# Designing a nanobody against Mini-ribonuclease 3

Target, Mini-ribonuclease 3 from Bacillota (possibly a single domain): MRTYSPITLAFVGDAVYELLVRQYIAQHMNAPANKLHLKAVERVCCTFQSQAFARIEPVLTQEEADVFRRGRNSSTQRVPKHAKPVEYRRATGVEALFGYLYLKGDNQRIEELFARMMEDEGKTDSDSAQEKDNAQSHE

Starting nanobody, numbered sequentially rather than by an antibody scheme: QLQLVESGGGLVQAGGSLRLSCTASGSVYMMGWFRQGPGKEREFVAVIKLDDGKLYYVDSVKGRFTISRDNAKNTLYLQMNSLKSEDTAVYYCAASDNSGGYGYQYWGKGTRVTVSS

Predicted structure:
């Protein structure tokens, strides 16, 4: 049973997701303070959240997908002028999903989904095959 | 209109193997398996995105379950090895046709897998 509006879920989820990002950066990266801030901004922005959602979309339950969709649909009138509307709506859906899971107390599911959203970070850093393939295609 | 037909469930001893199959009657964007154990919520097991071939597994089945597809028969398989009692559940085939809703719009009736100790 749902007890919160999608806007309220996204409000909570914004904080939850940002905490997870900052925790992830603290645990996996050593960098000067200004670089830590930039890495956090990169991962909390609408573009990143929208792209990273593709990594979790296939694994969502129907209930989770419904929460995401309601959050995405709730943001049609509040898109910042520097954001692409589609990306902003998806980011709001991601935030609603994390807010929902947090308020439900499902910390294990939060960890599973967040890890998948960050998977390309480790894959990009440790999977230099994509970077090597691009470099080889230049040759 | 898209129909999913499942088969392959049954009773098996711990450590054993089963292979589930699911045939789709039309074009799909994603297909996969979800399961619902006794007294538990339905959970993700394994999914394949058909546009790029990416595979997704819940951590508890990595290395034991393998999802695959026969494109010619439009049939999805789940090879389940080293089965544990915790794998006991009704397994559901699910598919998405990318029709504008997130999640899976089509579901099979489920096939029961029981792993005895």
């Amino acid at each position: 049973m749902r007890t919160y509006s999608p806007i309220t879920l996204a409000f909570v989820g914004d904080a939850v997701y940002e905490l997870l990002v900052r925790q992830y950066i603290a645990q996996h990266m050593n960098a000067p303070a200004n670089k830590l801030h930039l890495k956090a901004v990169e991962r909390v922005c609408c573009t990143f959240q929208s792209q990273a959602f593709a990594r979790i979309e296939p694994v969502l339950t129907q209930e989770e997908a419904d929460v995401f969709r309601r959050g995405r649909n709730s943001s049609t009138q509040r898109v910042p002028k520097h954001a692409k509307p589609v990306e902003y709506r998806r980011a709001t859906g991601v935030e609603a999903l994390f807010g929902y899971l947090y308020l439900k107390g499902d910390n294990q599911r939060i960890e599973e989904l967040f890890a998948r959203m960050m998977e390309d970070e480790g894959k990009t850093d440790s999977d230099s095959a994509q970077e090597k393939d691009n470099a080889q295609s230049h040759e | 209109q898209l129909q999913l037909v499942e088969s392959g469930g049954g009773l098996v001893q711990a450590g054993g193997s089963l292979r589930l199959s699911c045939t789709a009657s039309g074009s799909v964007y994603m297909m996969g398996w979800f399961r619902q154990g006794p007294g538990k919520e339905r959970e993700f097991v394994a999914v394949i995105k058909l546009d790029d071939g990416k595979l997704y597994y819940v951590d508890s089945v990595k290395g034991r379950f393998t999802i695959s597809r026969d494109n010619a028969k439009n049939t999805l398989y789940l090879q389940m090895n080293s089965l544990k009692s915790e794998d006991t559940a009704v397994y559901y085939c699910a598919a998405s046709d990318n029709s504008g809703g997130y999640g899976y719009q089509y579901w099979g009736k489920g096939t029961r897998v029981t792993v005895s100790s």

Every binding outcome here is computed from predicted structures, and neither outcomes nor structures have been measured.

## The CDR1 and CDR3 loops

What happens when the binder takes arginine in place of Tyr29, isoleucine in place of Tyr102 and proline in place of Gln105? Tyr29 grazes target Glu57, Tyr102 rests against target Phe53, Glu57, Phe68 and Arg72, and Gln105 has no lasting contact.

Prediction: The variant outperforms the starting design in silico and becomes the parent sequence, the basis for further edits and comparisons. Arg29 forms a salt bridge with target Glu57. Ile102 lies against target Phe53, Glu57, Ala65 and Phe68, with a backbone hydrogen bond to Arg69, while Pro105 makes no steady contact. Charge pairing and a compact hydrophobic fit may both help, but no edit can be credited alone.

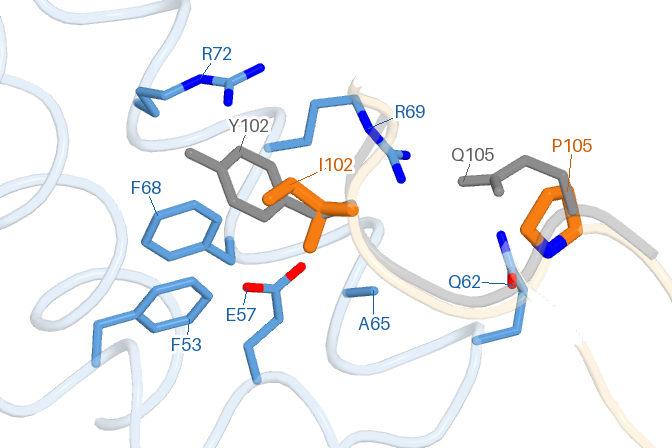
Isoleucine in place of Tyr102 and proline in place of Gln105, with old side chains gray, new ones orange, and target residues including Phe53, Glu57 and Phe68 blue. Dashes in these pictures mark polar contacts in a single prediction; the description keeps to bonds found in a majority of the models.

What follows from arginine in place of Met30, tyrosine in place of Ile102 and aspartate in place of Pro105? Met30 touches target Pro58, Ile102 covers the target's Phe53 and Phe68 patch, and Pro105 has no steady partner.

Prediction: Predicted binding is much weaker, and the parent sequence stays. The binder cannot be placed reliably, so new contacts are unknown. A charge beside the nonpolar ring of target Pro58 is one possible cause.

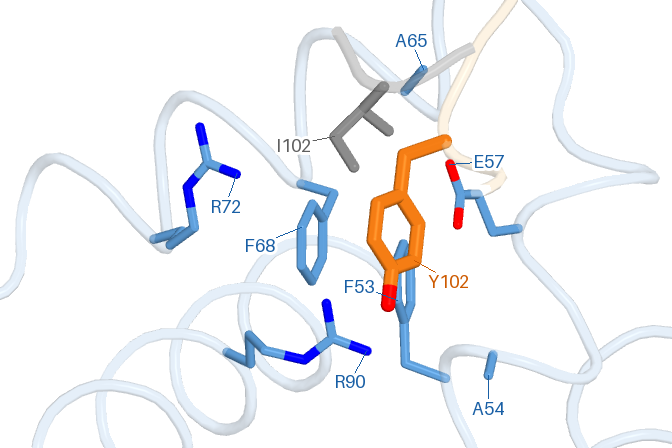
Tyrosine in place of Ile102, overlaid on the parent pose near target Phe53, Phe68 and Arg72.

How does the binder fare with arginine in place of Gly103, which brushes target Glu57 and Ala65?

Prediction: The predicted effect is strongly negative, and no dependable pose emerges. The loop may need glycine's small size or its unusual backbone freedom.

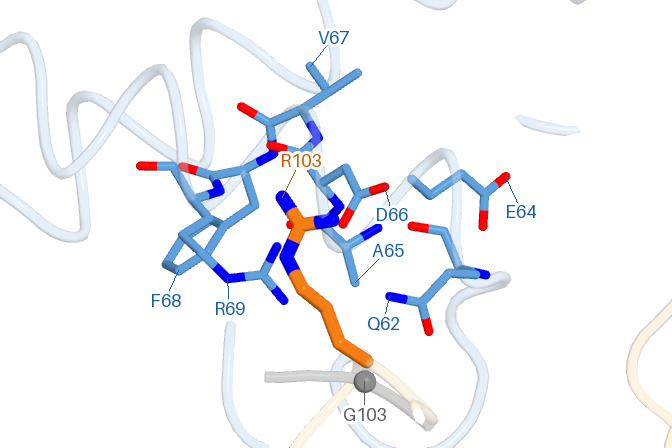
Arginine in place of Gly103, overlaid on the parent pose near target Gln62, Ala65 and Phe68.

What about aspartate in place of Ile102, the binder's contact with target Phe53, Glu57, Ala65, Phe68 and Arg69?

Prediction: This edit is predicted to weaken binding and is dropped. Asp102 forms a salt bridge with target Arg72, and the pose shifts. Binder Gly100 gains backbone hydrogen bonds to target Glu57 and Arg72, as does binder Gly101 to Glu57, but binder Arg29 loses its salt bridge. The new polar contacts apparently do not repay the loss of that bridge and the hydrophobic packing.

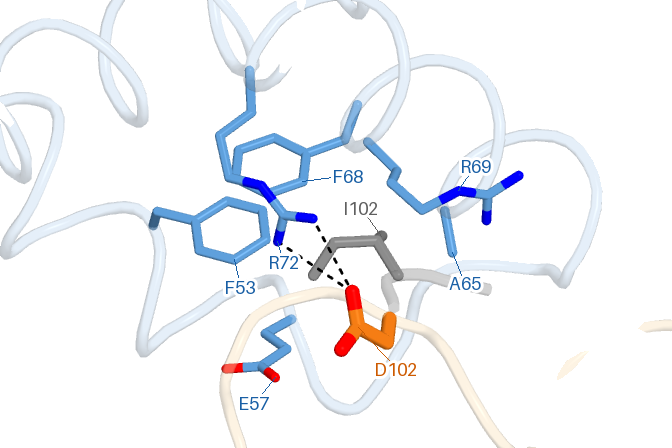
Aspartate in place of Ile102, with target Phe53, Glu57, Phe68 and Arg72.

Binder Tyr104 lies against target Pro58 and hydrogen-bonds to its backbone. What does aspartate in place of Tyr104 do?

Prediction: The variant underperforms by a wide margin in silico, with no trustworthy placement. Aspartate is short and normally cannot donate a hydrogen bond, so it probably replaces neither interaction.

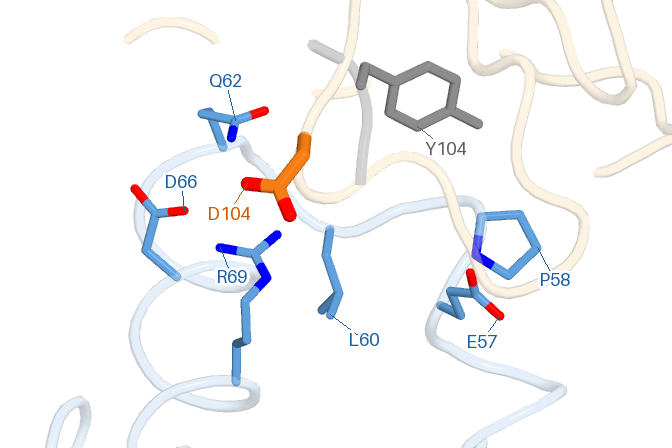
Aspartate in place of Tyr104, overlaid on the parent pose near target Glu57, Pro58 and Leu60.

What if the binder has aspartate in place of Arg29, methionine in place of Ile102 and arginine in place of Tyr104? On the target, the old residues engage Glu57, the phenylalanine patch and Pro58, respectively.

Prediction: Predicted binding is far weaker, and the arrangement of the complex is uncertain. Asp29 could repel target Glu57, and Arg104 gives up the tyrosine ring, but the effects cannot be separated.

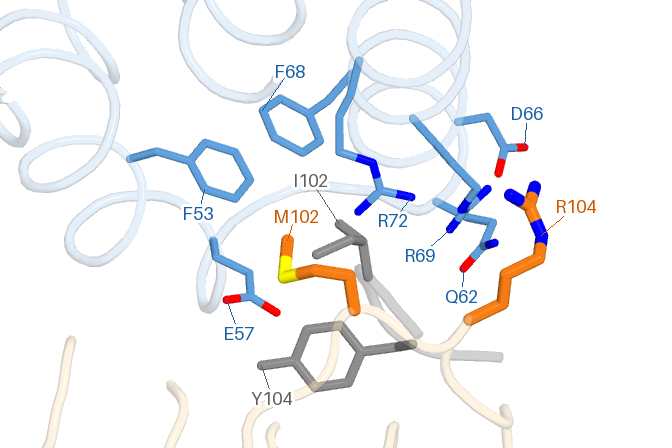
Methionine in place of Ile102 and arginine in place of Tyr104, overlaid on the parent pose near target Phe53, Glu57 and Phe68.

How do threonine in place of Arg29, tyrosine in place of Ile102 and aspartate in place of Pro105 work together? Arg29 pairs with target Glu57, Ile102 meets the target's phenylalanines, and Pro105 lacks a lasting contact.

Prediction: Together they are predicted to weaken binding greatly, leaving no reliable pose. Threonine cannot keep the salt bridge, although either of the other edits may matter as much.

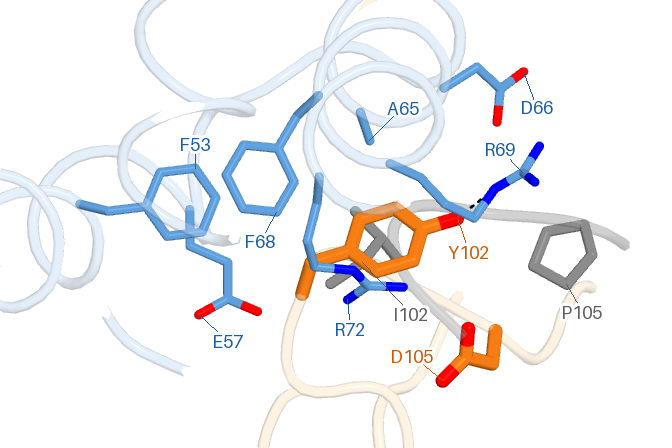
Tyrosine in place of Ile102 and aspartate in place of Pro105, with target Phe53, Glu57, Phe68 and Arg69.

Binder Pro105 has no steady partner on the target. What is the effect of methionine in place of Pro105?

Prediction: The predicted effect is sharply negative, and the binder's position is unresolved. Direct contacts do not explain this. Proline restricts the backbone and may hold neighbouring Tyr104 and Ile102 in a useful shape.

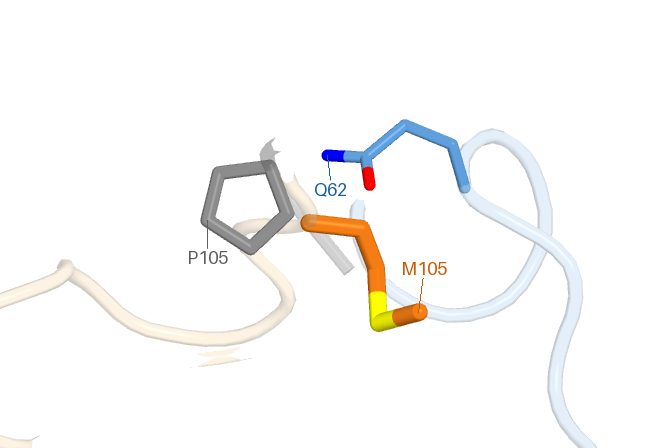
Methionine in place of Pro105, overlaid on the parent pose near target Gln62.

What comes of threonine in place of Gly101, a binder residue that only skims target Glu57?

Prediction: Predicted binding is stronger, and Thr101 joins the parent sequence. It too only skims Glu57, but the pose shifts and binder Gly103 gains a backbone hydrogen bond to that target residue. The benefit seems indirect, perhaps because branched threonine narrows the loop's range of shapes.

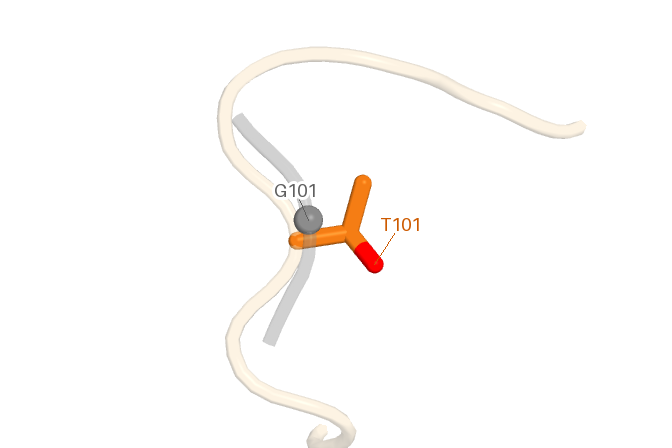
Threonine in place of Gly101, with no target residue near enough to draw.

How does phenylalanine in place of Tyr104 perform, given that the binder's tyrosine both touches target Pro58 and hydrogen-bonds to its backbone?

Prediction: It underperforms severely in silico and yields no convincing pose, so Tyr104 stays. Phenylalanine keeps the ring and lacks only the hydroxyl, which suggests that the hydrogen bond is a key anchor.

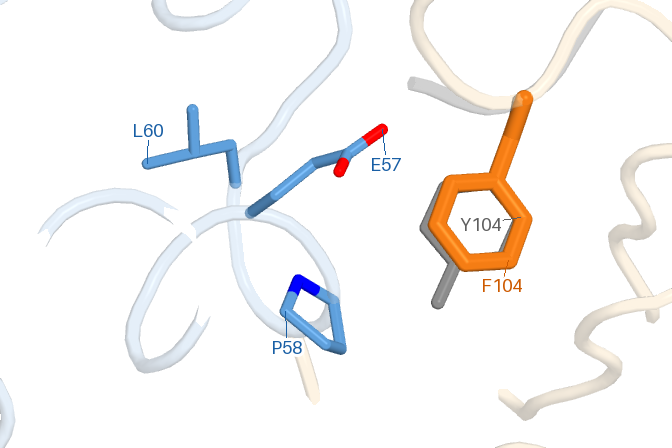
Phenylalanine in place of Tyr104, overlaid on the parent pose near target Glu57, Pro58 and Leu60.

## The framework face and adjoining loops

Binder Val47 sits against target Pro58. What happens with alanine in place of Val47?

Prediction: The edit is predicted to strengthen binding, and Ala47 enters the parent sequence. It hardly reaches Pro58, and binder Phe44 loses its contact with target Arg116, so the contacts do not account for the gain. A smaller side chain may let the surrounding residues settle more comfortably.

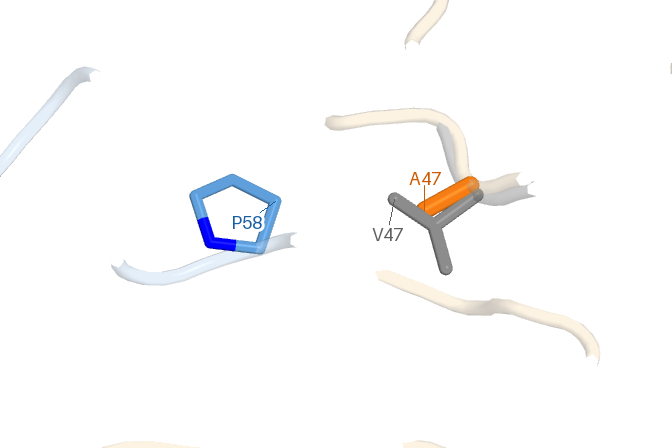
Alanine in place of Val47 beside target Pro58, with the earlier binder overlaid on the new pose.

What results from arginine in place of Met30, isoleucine in place of Leu55 and tyrosine in place of Ile102? Met30 now touches target Glu57 and Pro58, Leu55 has no stable contact, and Ile102 meets target Phe53, Glu57 and Phe68.

Prediction: Predicted binding is much weaker, with no clear docking arrangement. Arg30 and Tyr102 also occur together in an earlier unfavorable variant, which casts suspicion on them without distinguishing between them.

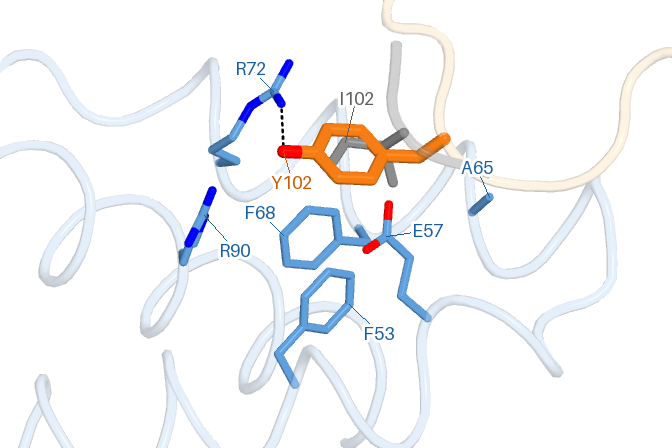
Tyrosine in place of Ile102, with target Phe53, Glu57, Phe68 and Arg90.

What if the binder carries aspartate in place of Lys54, tryptophan in place of Leu55 and threonine in place of Tyr56? Of the old residues, only Tyr56 has steady contacts, with target Pro58 and Val59.

Prediction: The predicted effect is negative, and the edits are discarded. Asp54 grazes target Lys123, Trp55 rests on target Ala135, and Thr56 hydrogen-bonds to target Arg116. As the pose shifts, binder Phe44 meets target Pro58, binder Ile102 meets target Ala65, and binder Lys49 hydrogen-bonds to the backbone of target Ala54. However, binder Phe34 leaves target Leu60 and Thr61, and binder Glu41 loses its salt bridge with target Lys104. These losses, along with the Tyr56 ring, plausibly outweigh the gains.

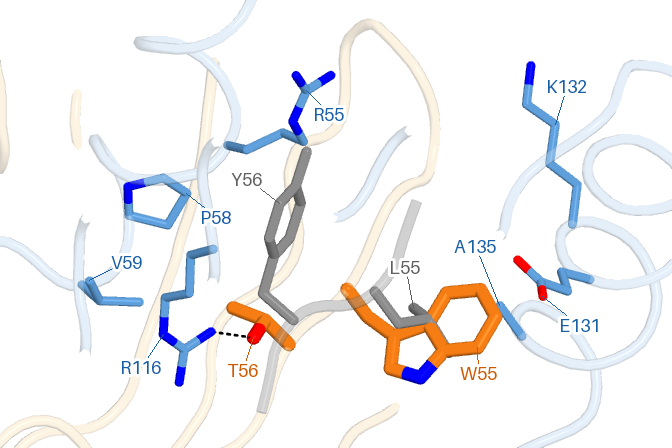
Threonine in place of Tyr56 and tryptophan in place of Leu55, with target Pro58, Val59, Arg116 and Ala135.

Binder Gly103 now makes a backbone hydrogen bond to target Glu57. What does lysine in place of Gly103 bring?

Prediction: Lysine is predicted to weaken binding greatly, and no pose can be trusted. As with arginine, a long, positively charged side chain may crowd the target or distort the loop.

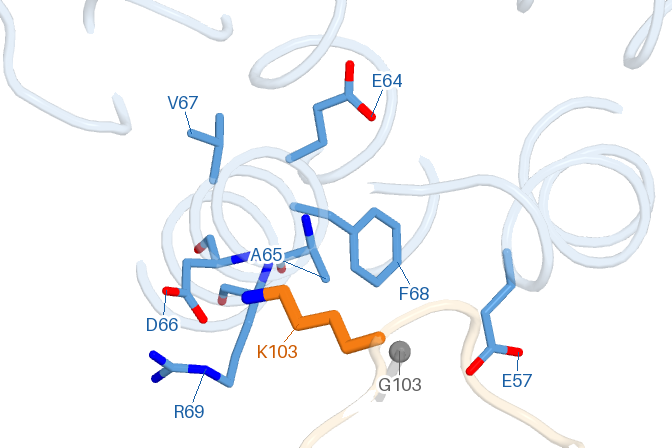
Lysine in place of Gly103, overlaid on the parent pose near target Glu57, Ala65 and Phe68.

## In and around CDR2

What does isoleucine in place of Leu55 do alone, at a binder position without a steady target contact?

Prediction: Predicted binding is about the same, and the parent sequence keeps leucine. Ile55 finds no partner either, which points to Arg30, Tyr102 or both as the trouble when it accompanies them.

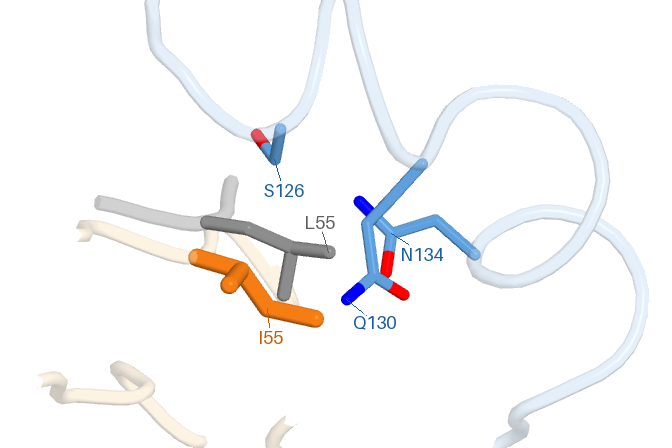
Isoleucine in place of Leu55, with target Ser126, Gln130 and Asn134.

How does the binder respond to alanine in place of Asp52, which has no lasting hold on the target?

Prediction: The predicted effect is roughly neutral, and the edit is not kept. Ala52 also makes no steady contact, so this charge seems to matter little.

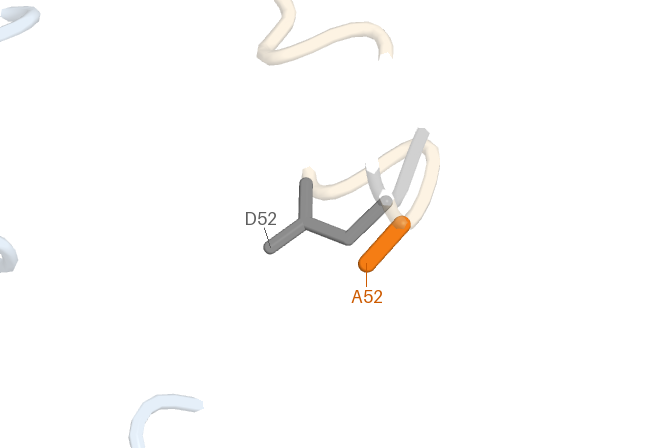
Alanine in place of Asp52, with no target residue near enough to draw.

What about histidine in place of Leu55, where the binder's leucine has no regular target partner?

Prediction: The variant performs about as well in silico as the parent sequence, which is retained. The pose shifts, but His55 gains no lasting contact, suggesting that this position lies outside the core interface.

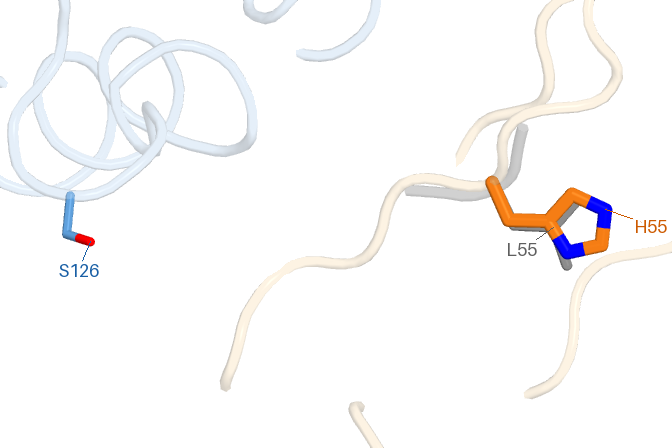
Histidine in place of Leu55, with target Ser126.

What happens with valine in place of Ala47, arginine in place of Lys49 and tyrosine in place of Ile102? Ala47 lightly touches target Pro58, Lys49 lies against it, and Ile102 contacts target Phe53, Glu57 and Phe68.

Prediction: Predicted binding is far weaker, with no credible placement, and the parent sequence stands. Each edit adds bulk, so crowding is plausible, though none can be blamed individually.

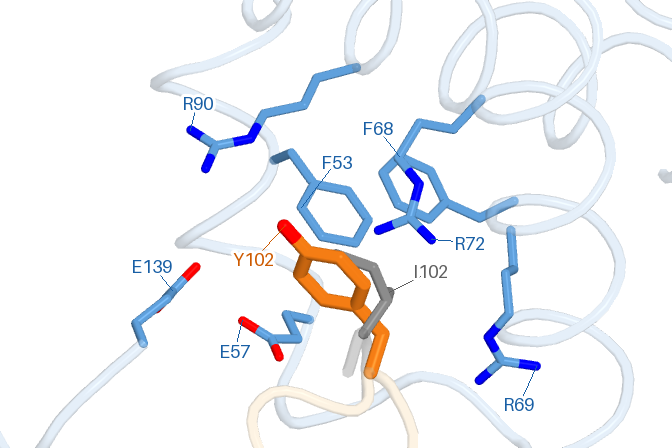
Tyrosine in place of Ile102, with target Phe53, Glu57, Phe68 and Arg72.

## The whole interface

The best design overall: QLQLVESGGGLVQAGGSLRLSCTASGSVRMMGWFRQGPGKEREFVAAIKLDDGKLYYVDSVKGRFTISRDNAKNTLYLQMNSLKSEDTAVYYCAASDNSGTIGYPYWGKGTRVTVSS

It carries arginine in place of Tyr29, alanine in place of Val47, threonine in place of Gly101, isoleucine in place of Tyr102 and proline in place of Gln105. Its predicted binding is much stronger than the starting design's, and its interface is modelled with confidence.

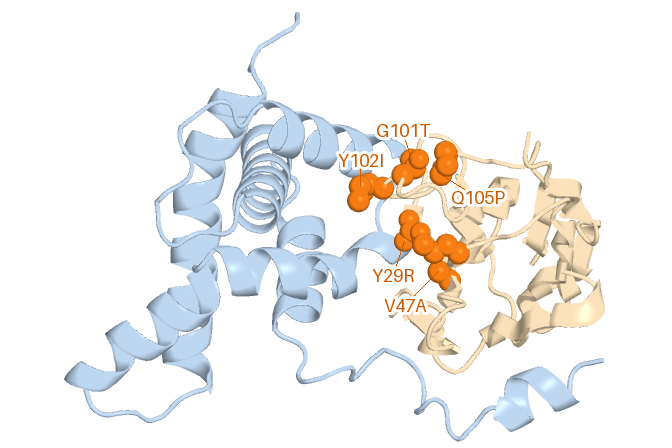
The final complex, with the target pale blue, the binder pale orange and side chains that differ from the start as orange spheres.

The predictions favor a binder that surrounds target Glu57, Pro58 and Val59. Glu57 takes a salt bridge from binder Arg29 and a backbone hydrogen bond from binder Gly103. Pro58 is enclosed by binder Met30, Lys49, Tyr56 and Tyr104, and position 104 appears to need tyrosine's hydroxyl. Val59 meets the aromatic rings of binder Phe44 and Tyr56. Farther out, binder Phe34 touches target Leu60 and Thr61, while binder Glu41, Tyr57 and Trp107 engage target Lys104, Arg116 and Gln62, respectively.

Against target Phe53 and Phe68, the predictions favor compact, hydrophobic isoleucine at binder position 102. They also favor binder residues that seem to shape the fit while making little contact: small Ala47, branched Thr101 and rigid Pro105. Binder positions 52 and 55 tolerate the single edits tried, without benefit.

In the binder, the predictions argue against long, positive side chains at 103, aspartate at 102, and replacing Tyr104 or Pro105. Arginine at 30 and a return to tyrosine at 102 are suspect too, though they are tested only alongside other edits. New polar contacts are not expected to help when they come at the cost of the established packing and salt bridges.